Interviewer: A phenylalanine sits on a strand of our target, the ATP synthase epsilon chain from Planctomycetaceae, with leucines and an arginine nearby. The target sequence is MAAEGPLRLVVVTPEKTVLEQDVVSLRFALYDGQIGILPGRAPLLGRLGYGELQYTDPSGNSHSYFIDGGFVQVNGPVVSILTNQAIPAEKVDADAAQSKLEELNASRPSTDEEFAAKDRDLLRTRQMIAVGKRF

The starting design, an 80-residue minibinder, is MKNVFRENYKKIMDVVMYTFILATNPLVSEFLPEQLSIVDKLKEIMSKEELSEEDKKEFFKILKEYDKLEERAIKKIANQ

Here is the predicted structure of the unmutated complex.
Amino acid sequence: MAAEGPLRLVVVTPEKTVLEQDVVSLRFALYDGQIGILPGRAPLLGRLGYGELQYTDPSGNSHSYFIDGGFVQVNGPVVSILTNQAIPAEKVDADAAQSKLEELNASRPSTDEEFAAKDRDLLRTRQMIAVGKRF
Amino acid sequence: MKNVFRENYKKIMDVVMYTFILATNPLVSEFLPEQLSIVDKLKEIMSKEELSEEDKKEFFKILKEYDKLEERAIKKIANQ
């Protein structure tokens, strides 16, 4: 079990702290497709996938961000999300992400590295669309 | 430049972020000296005005060194 009482969620990018506040619960996508949930079940240190970070504040309000991969670490009540990008779900431009998906589908990779990059970009873009559509 | 750095920007940023984790997390801080060596090698190759094919191979070798370090750190935490 994670520590009892409110958790402290800190979300940072290499450029800045995006968010720091008390939360009563949170969930996030791990690299392997599993969902971390706190309080409850999450690794002390893990690699994030692309997808939603959802948390509930002490007033009971739910908030969501799109997380562009990275790392999560749990130290007592403090949960740190380190990510390349964290976008509030309501600011995700689902139409732009859909256009990006169409461009990616049309692209023609020719090397193993290009195929892998396209696969990652498709996965990330599909997750952006899913997160943006919910808000 | 270079296209290789742009194409791998997110991986490069993972290296930067993991350095912070190693510096601030006592469960894995023993890996910090090795990580800083990796970061120094990466900075050196990224500072070159032009990249040879050997330089590009070295770049990916450095990223692979990082991957192995991350795996070792994850295994240590899993054994806690």

How do the two meet?

Designer: The binder's first and third helices lie against that phenylalanine, target F71, and its neighbours. All the structures and outcomes here are computed, so each statement about binding is a prediction from a modelled interface rather than a measurement. Each variant is compared with the parent sequence, meaning the best design up to that point.

Interviewer: Binder N25, in a loop, makes a hydrogen bond to target Q73. What happens with N25M?

Designer: The modelled interaction gets much weaker, and the variant has no reliable placement on the target. Methionine lacks asparagine's amide, so losing the hydrogen bond is a plausible cause. N25 stays.

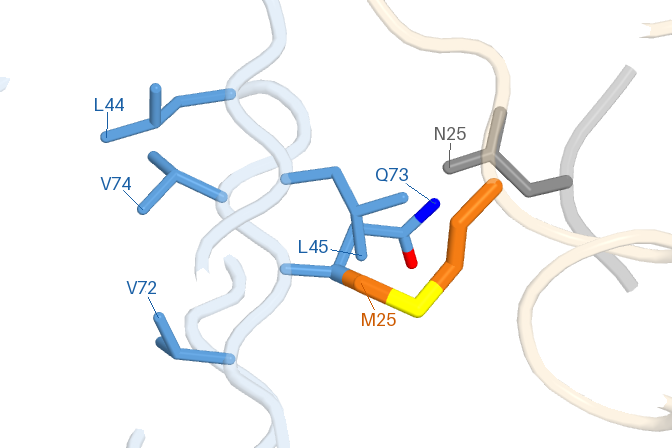
N25M is shown near target L44, L45 and Q73, with the old side chain gray, the new one orange and target residues blue. The close-ups each come from a single predicted structure, whose polar contacts are dashed; a bond that most other predictions lack is treated as absent in the text.

Interviewer: On the binder's third helix, E70 rests against target R47 and F71 and forms a salt bridge with the arginine. How does E70V fare?

Designer: It is expected to reduce affinity sharply, and no dependable bound arrangement emerges. Valine is short and uncharged, so it cannot keep the salt bridge and probably gives up some packing too.

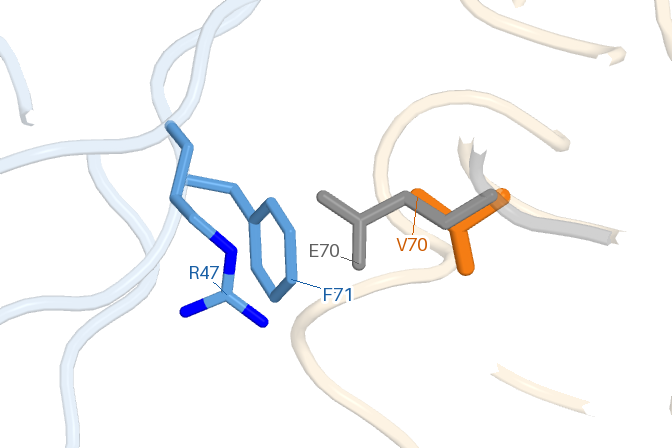
E70V is overlaid on the parent's pose beside target R47 and F71.

Interviewer: Take K10G, D14H and N25F together. On the first helix, K10 pairs with target D68 and lies against the similarly charged target R124, while D14 pairs with target R47 and touches F71. Binder N25 has its bond to target Q73.

Designer: That variant comes out far behind in the prediction, with no trustworthy structure to inspect. Lost salt bridges, a lost hydrogen bond or glycine's tendency to loosen a helix could each contribute, and this variant cannot separate them.

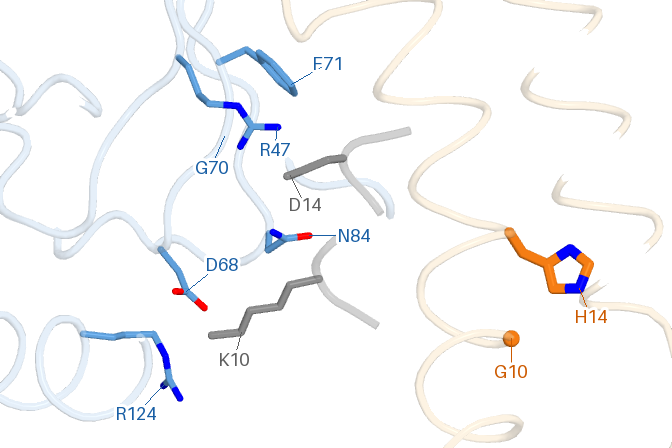
K10G and D14H are overlaid on the parent's pose near target R47, D68, F71 and R124.

Interviewer: What about D14E alone, at the aspartate that meets target R47 and F71?

Designer: Predicted affinity is essentially unchanged, so the parent sequence stands. Glutamate keeps both the salt bridge and the contact with the ring, although binder M17 loses its own contact with target F71. The position seems to accept either length of acidic side chain.

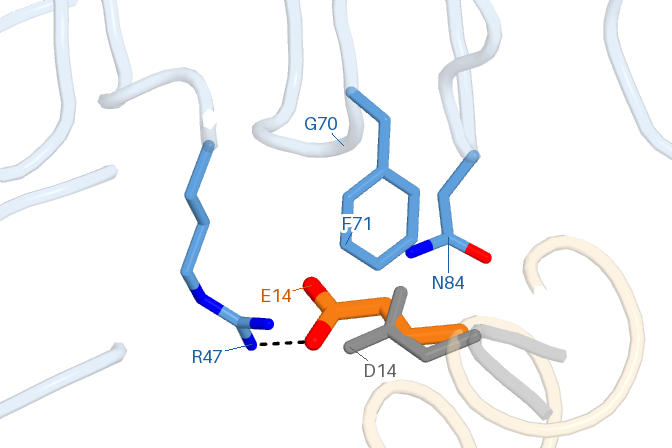
D14E appears with target R47, G70, F71 and N84.

Interviewer: I21, on the binder's first helix, nestles among target L45, F71, Q73 and L82. What does I21Y do?

Designer: The modelled interface deteriorates badly, and the binder's position becomes uncertain. My inference is that tyrosine's large ring fits poorly in a space occupied by a compact, branched side chain.

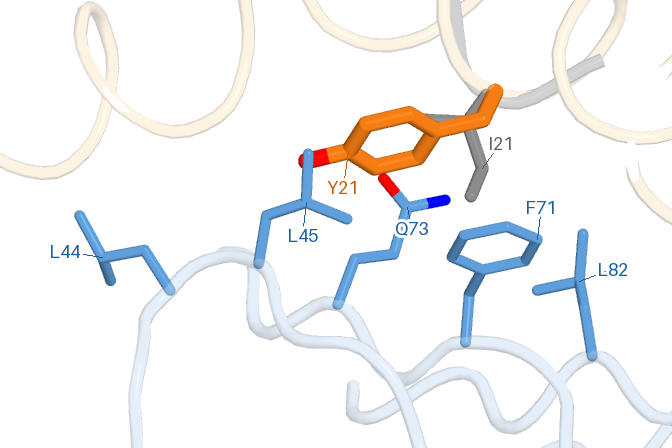
I21Y is overlaid on the parent's pose among target L45, F71, Q73 and L82.

Interviewer: Back at binder D14, the partner of target R47 and F71, how does D14H do by itself?

Designer: It is strongly disfavored by the calculation, which finds no convincing complex. Since glutamate is tolerated and the mostly neutral histidine is not, a negative charge facing target R47 appears important. This replacement could be enough to explain the earlier triple variant, though the other two may also do harm.

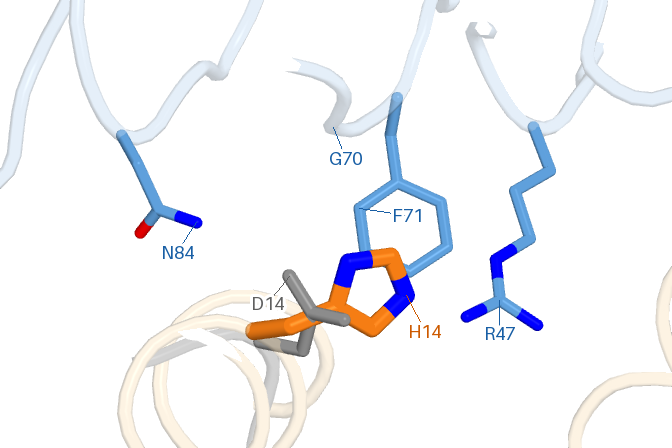
D14H appears with target R47, G70, F71 and N84.

Interviewer: And I21L, at the isoleucine surrounded by target L45, F71, Q73 and L82?

Designer: It comes out behind in the prediction, less severely than tyrosine, and again the placement is unreliable. Leucine matches isoleucine in size and is similarly hydrophobic, which suggests that where the side chain branches matters here too.

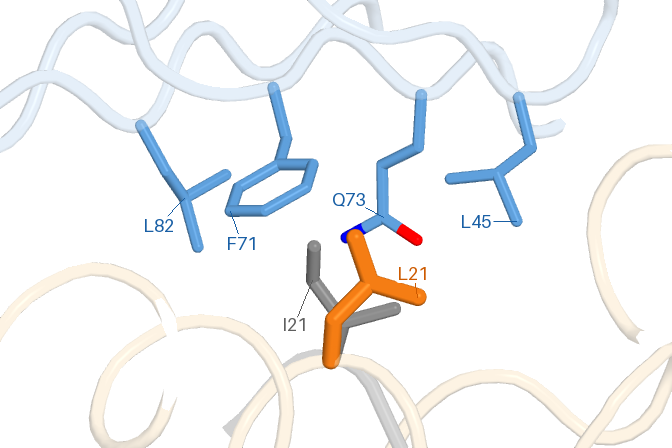
I21L is shown among target L45, F71, Q73 and L82.

Interviewer: N3K, K10S and K11R all fall on the first helix. N3 has no steady partner, K10 lies between target D68 and R124, and K11 is near the positive charge of target R47. What is the result?

Designer: The modelled interaction gets much stronger, and this becomes the parent sequence. K3 grazes target E114, S10 brushes target Y50 and R120, and R11 lies against target R120 despite their like charges. Elsewhere, binder E7 gains a backbone hydrogen bond with target R120, binder N8 also bonds to that arginine, and binder M13 meets target N84. Removing the lysine beside target R124 may let the helix settle more closely, but no single replacement can take the credit.

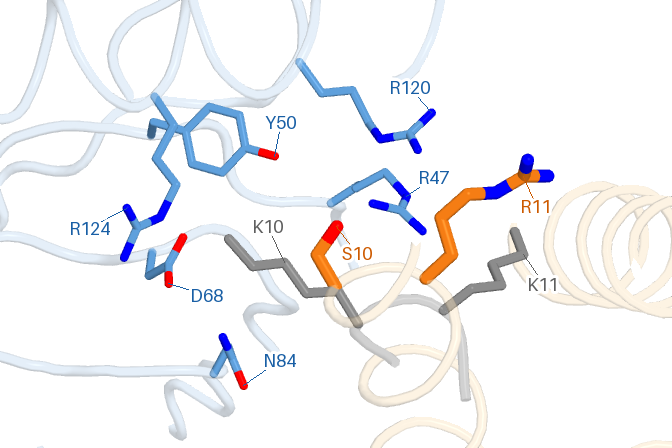
K10S and K11R appear with target R47, Y50, D68, R120 and R124.

Interviewer: Y18, also on the first helix, touches target L45 and F71 in the starting design. What follows from Y18K?

Designer: A large loss of affinity is expected, and the binder cannot be placed with confidence. Lysine would bring a positive charge onto a hydrophobic patch near target R47, probably a poor setting for it.

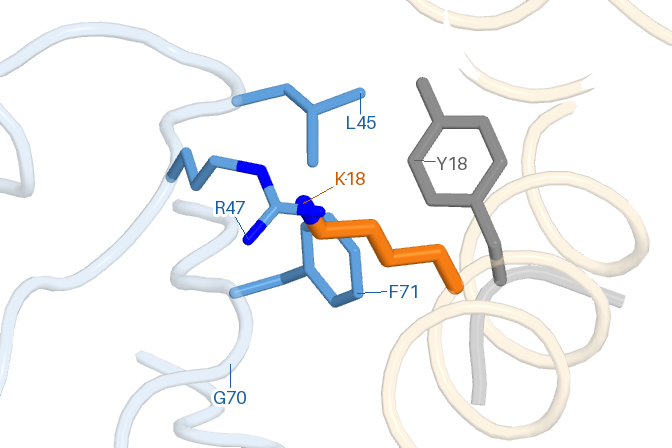
Y18K is overlaid on the parent's pose beside target L45, R47 and F71.

Interviewer: Binder E7 has that backbone hydrogen bond with target R120 and sits near another acid, target E114. How about E7H?

Designer: The prediction is about level, so E7 stays. Histidine only skims target A117 and R120, and binder I77 loses a contact with target L44. Any relief of charge repulsion may be offset by the looser contacts.

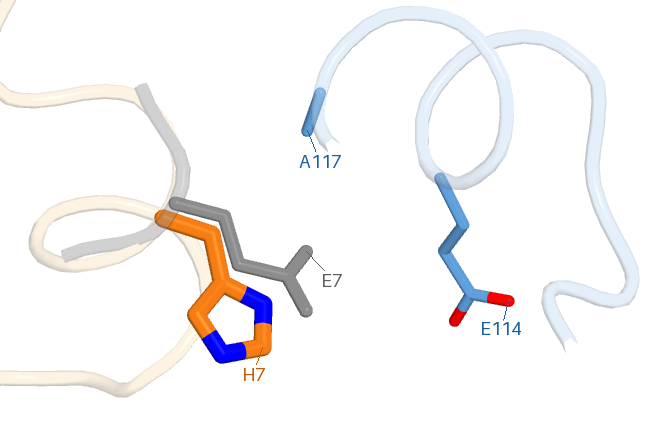
E7H is shown beside target E114 and A117.

Interviewer: In the parent sequence, I77 on the third helix leans on target L44 and L45. What does I77V give?

Designer: The modelled interface improves, and the replacement is carried forward. Valine touches the same two leucines, so the contacts do not explain the gain. The smaller side chain may simply sit more comfortably.

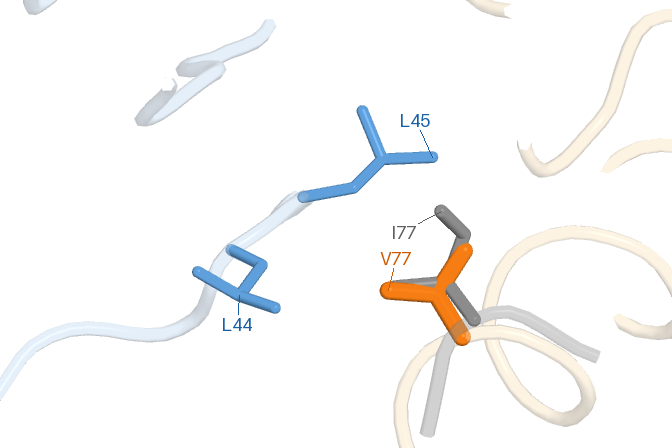
I77V is shown against target L44 and L45.

Interviewer: Consider S10E, R11W and Y18M together. At this point S10 hydrogen-bonds to target R124, R11 lies along target R120, and Y18 contacts target F71.

Designer: The calculation shows no real preference, and the parent sequence is kept. E10 forms a salt bridge with target R124 and a hydrogen bond to Y50, but also approaches the target's acidic D68 and D121. W11 makes only glancing contact with target R120, while M18 keeps the contact with target F71. Gains and losses may be cancelling.

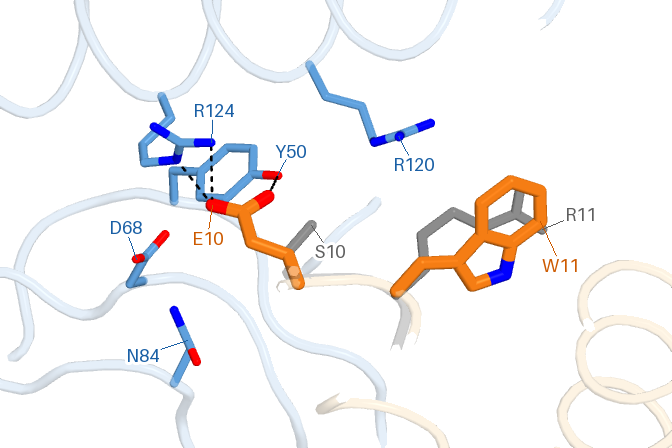
S10E and R11W appear with target Y50, D68, R120 and R124.

Interviewer: What does I21W do where the isoleucine meets target L45, F71, Q73 and L82?

Designer: It falls far behind in the prediction. Tryptophan touches target L45, Q73, S80 and L82 but loses F71, and binder M17 picks up target N84. Taken with tyrosine and leucine, this suggests that the site prefers isoleucine's particular shape, for which extra bulk is no substitute.

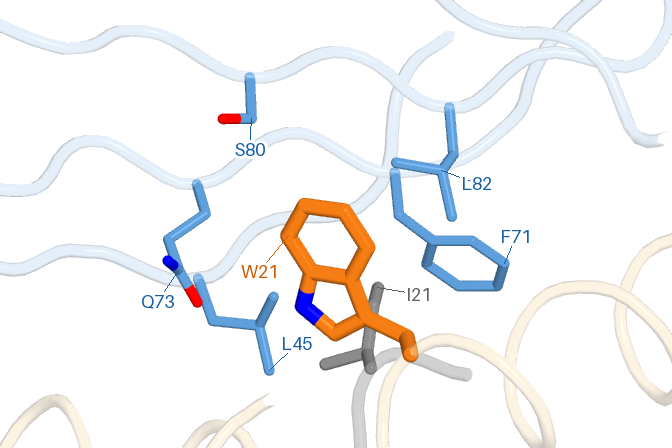
I21W is shown among target L45, F71, Q73, S80 and L82.

Interviewer: And V77W, where the binder's valine rests on target L44 and L45?

Designer: That is expected to reduce affinity. Tryptophan still reaches both leucines, but binder I74 loses its contact with target L45. The large ring may hold the helix away, which fits the predicted order here of valine, then isoleucine, then tryptophan.

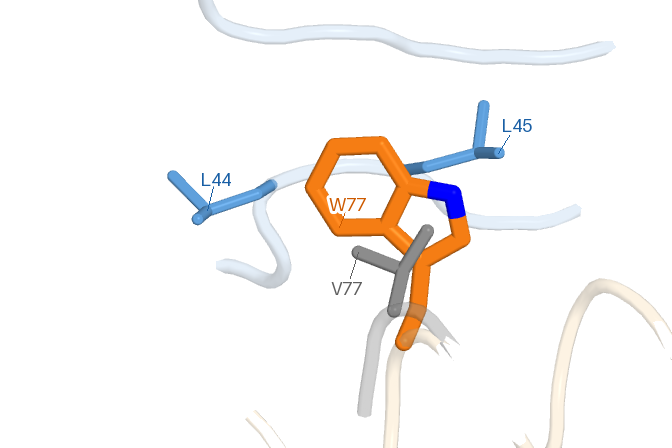
V77W is shown against target L44 and L45.

Interviewer: L36, on the binder's second helix, has no consistent contact with the target. What comes of L36I?

Designer: The modelled interaction holds steady, and L36 is retained. Isoleucine makes no lasting target contact either, so a similar side chain away from the interface presumably changes little.

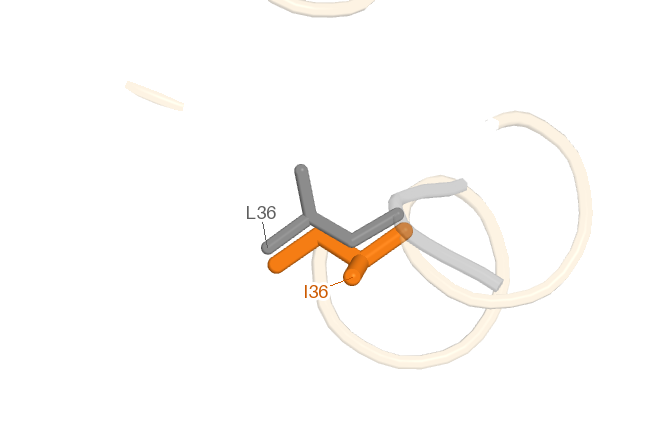
L36I is shown with no target residue close enough to draw.

Interviewer: How does Y18M fare alone, replacing the tyrosine that touches target F71?

Designer: It is favored by the calculation and joins the parent sequence. Methionine contacts the same ring, so the contacts offer no clear explanation. A flexible, nonpolar chain may adapt better than tyrosine while avoiding lysine's charge. The result also suggests that S10E and R11W, as a pair, offset this benefit in the combined variant.

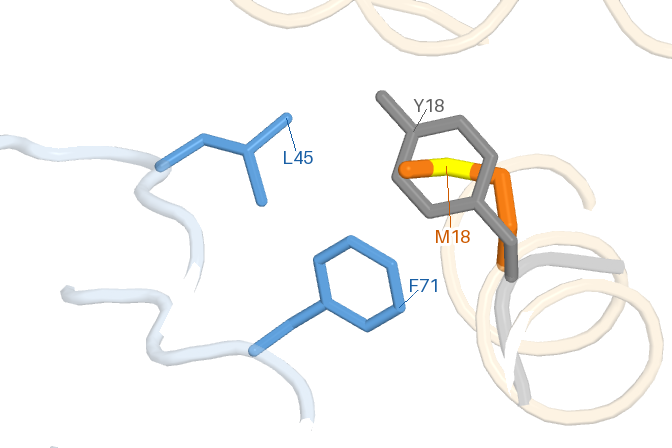
Y18M appears beside target L45 and F71.

Interviewer: Binder I74, on the third helix, sits against target L45. What about I74D?

Designer: The modelled interface deteriorates severely, leaving no credible bound structure. Aspartate puts a charge against a leucine, probably sacrificing hydrophobic contact while paying to shed water.

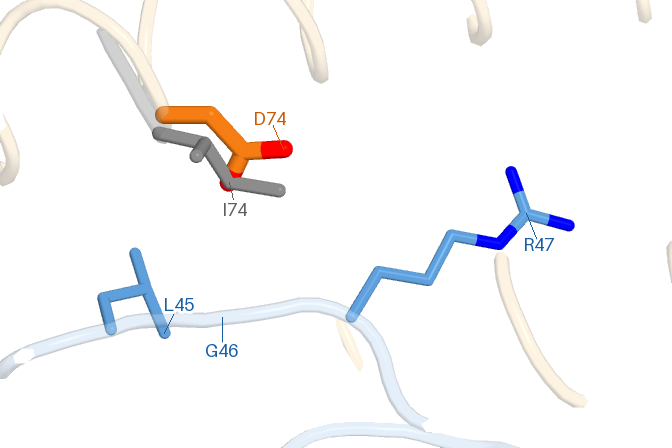
I74D is overlaid on the parent's pose near target L45, G46 and R47.

Interviewer: And I74W, at that same contact with target L45?

Designer: The modelled interaction gets weaker, though less so than with aspartate. Tryptophan spreads over target L45, G46, R47 and F71, and binder V28 gains a contact with target L45. However, binder I21 loses target Q73, and binder V77 loses target L44. The ring seems to make its contacts at the expense of its neighbours' fit, so I74 stays.

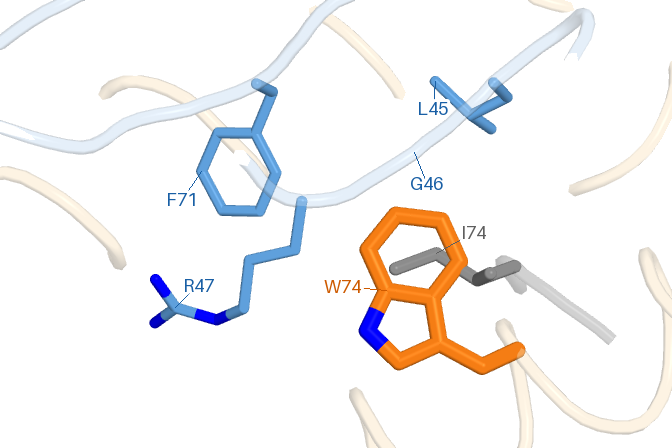
I74W appears with target L45, G46, R47 and F71.

Interviewer: Which design comes out best overall?

Designer: The one carrying N3K, K10S, K11R, Y18M and I77V, which together are expected to enhance affinity greatly over the start. Its sequence is MKKVFRENYSRIMDVVMMTFILATNPLVSEFLPEQLSIVDKLKEIMSKEELSEEDKKEFFKILKEYDKLEERAIKKVANQ

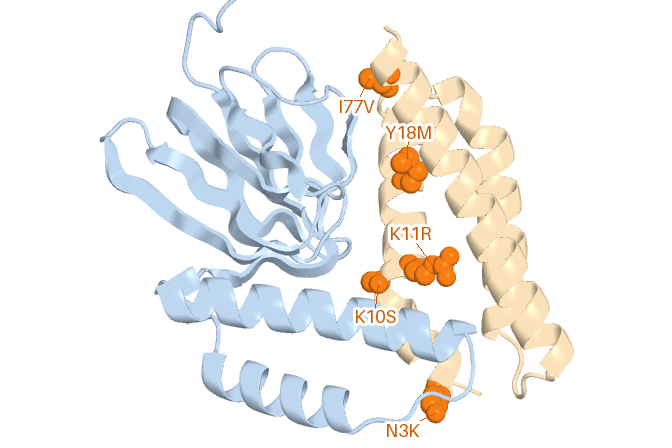
The whole final complex is shown with the target pale blue, the binder pale orange and the side chains that differ from the start as orange spheres.

Interviewer: So what does this target want from a binder?

Designer: The predictions favor closely fitted, nonpolar side chains over target L44, L45, F71 and L82. On the binder, that means isoleucine at 21 and 74, methionine at 18 and a small valine at 77. Binder M13, M17 and F20 extend this surface across target P14 and L82, though no variant tests them.

Around that patch, the calculation favors acids at binder 14 and 70 facing target R47, with either aspartate or glutamate at 14, and an asparagine at 25 to bond with target Q73. Binder K3, S10 and R11 are favored as a group, accompanied in the final model by a salt bridge from K3 to target E114 and hydrogen bonds from binder E7 and N8 to target R120.

The predictions argue against removing the partners of target R47 or Q73, placing a charge at binder 18 or 74, and putting large aromatic rings at binder 21, 74 or 77. On this surface, a side chain's fit appears to matter more than how many residues it reaches.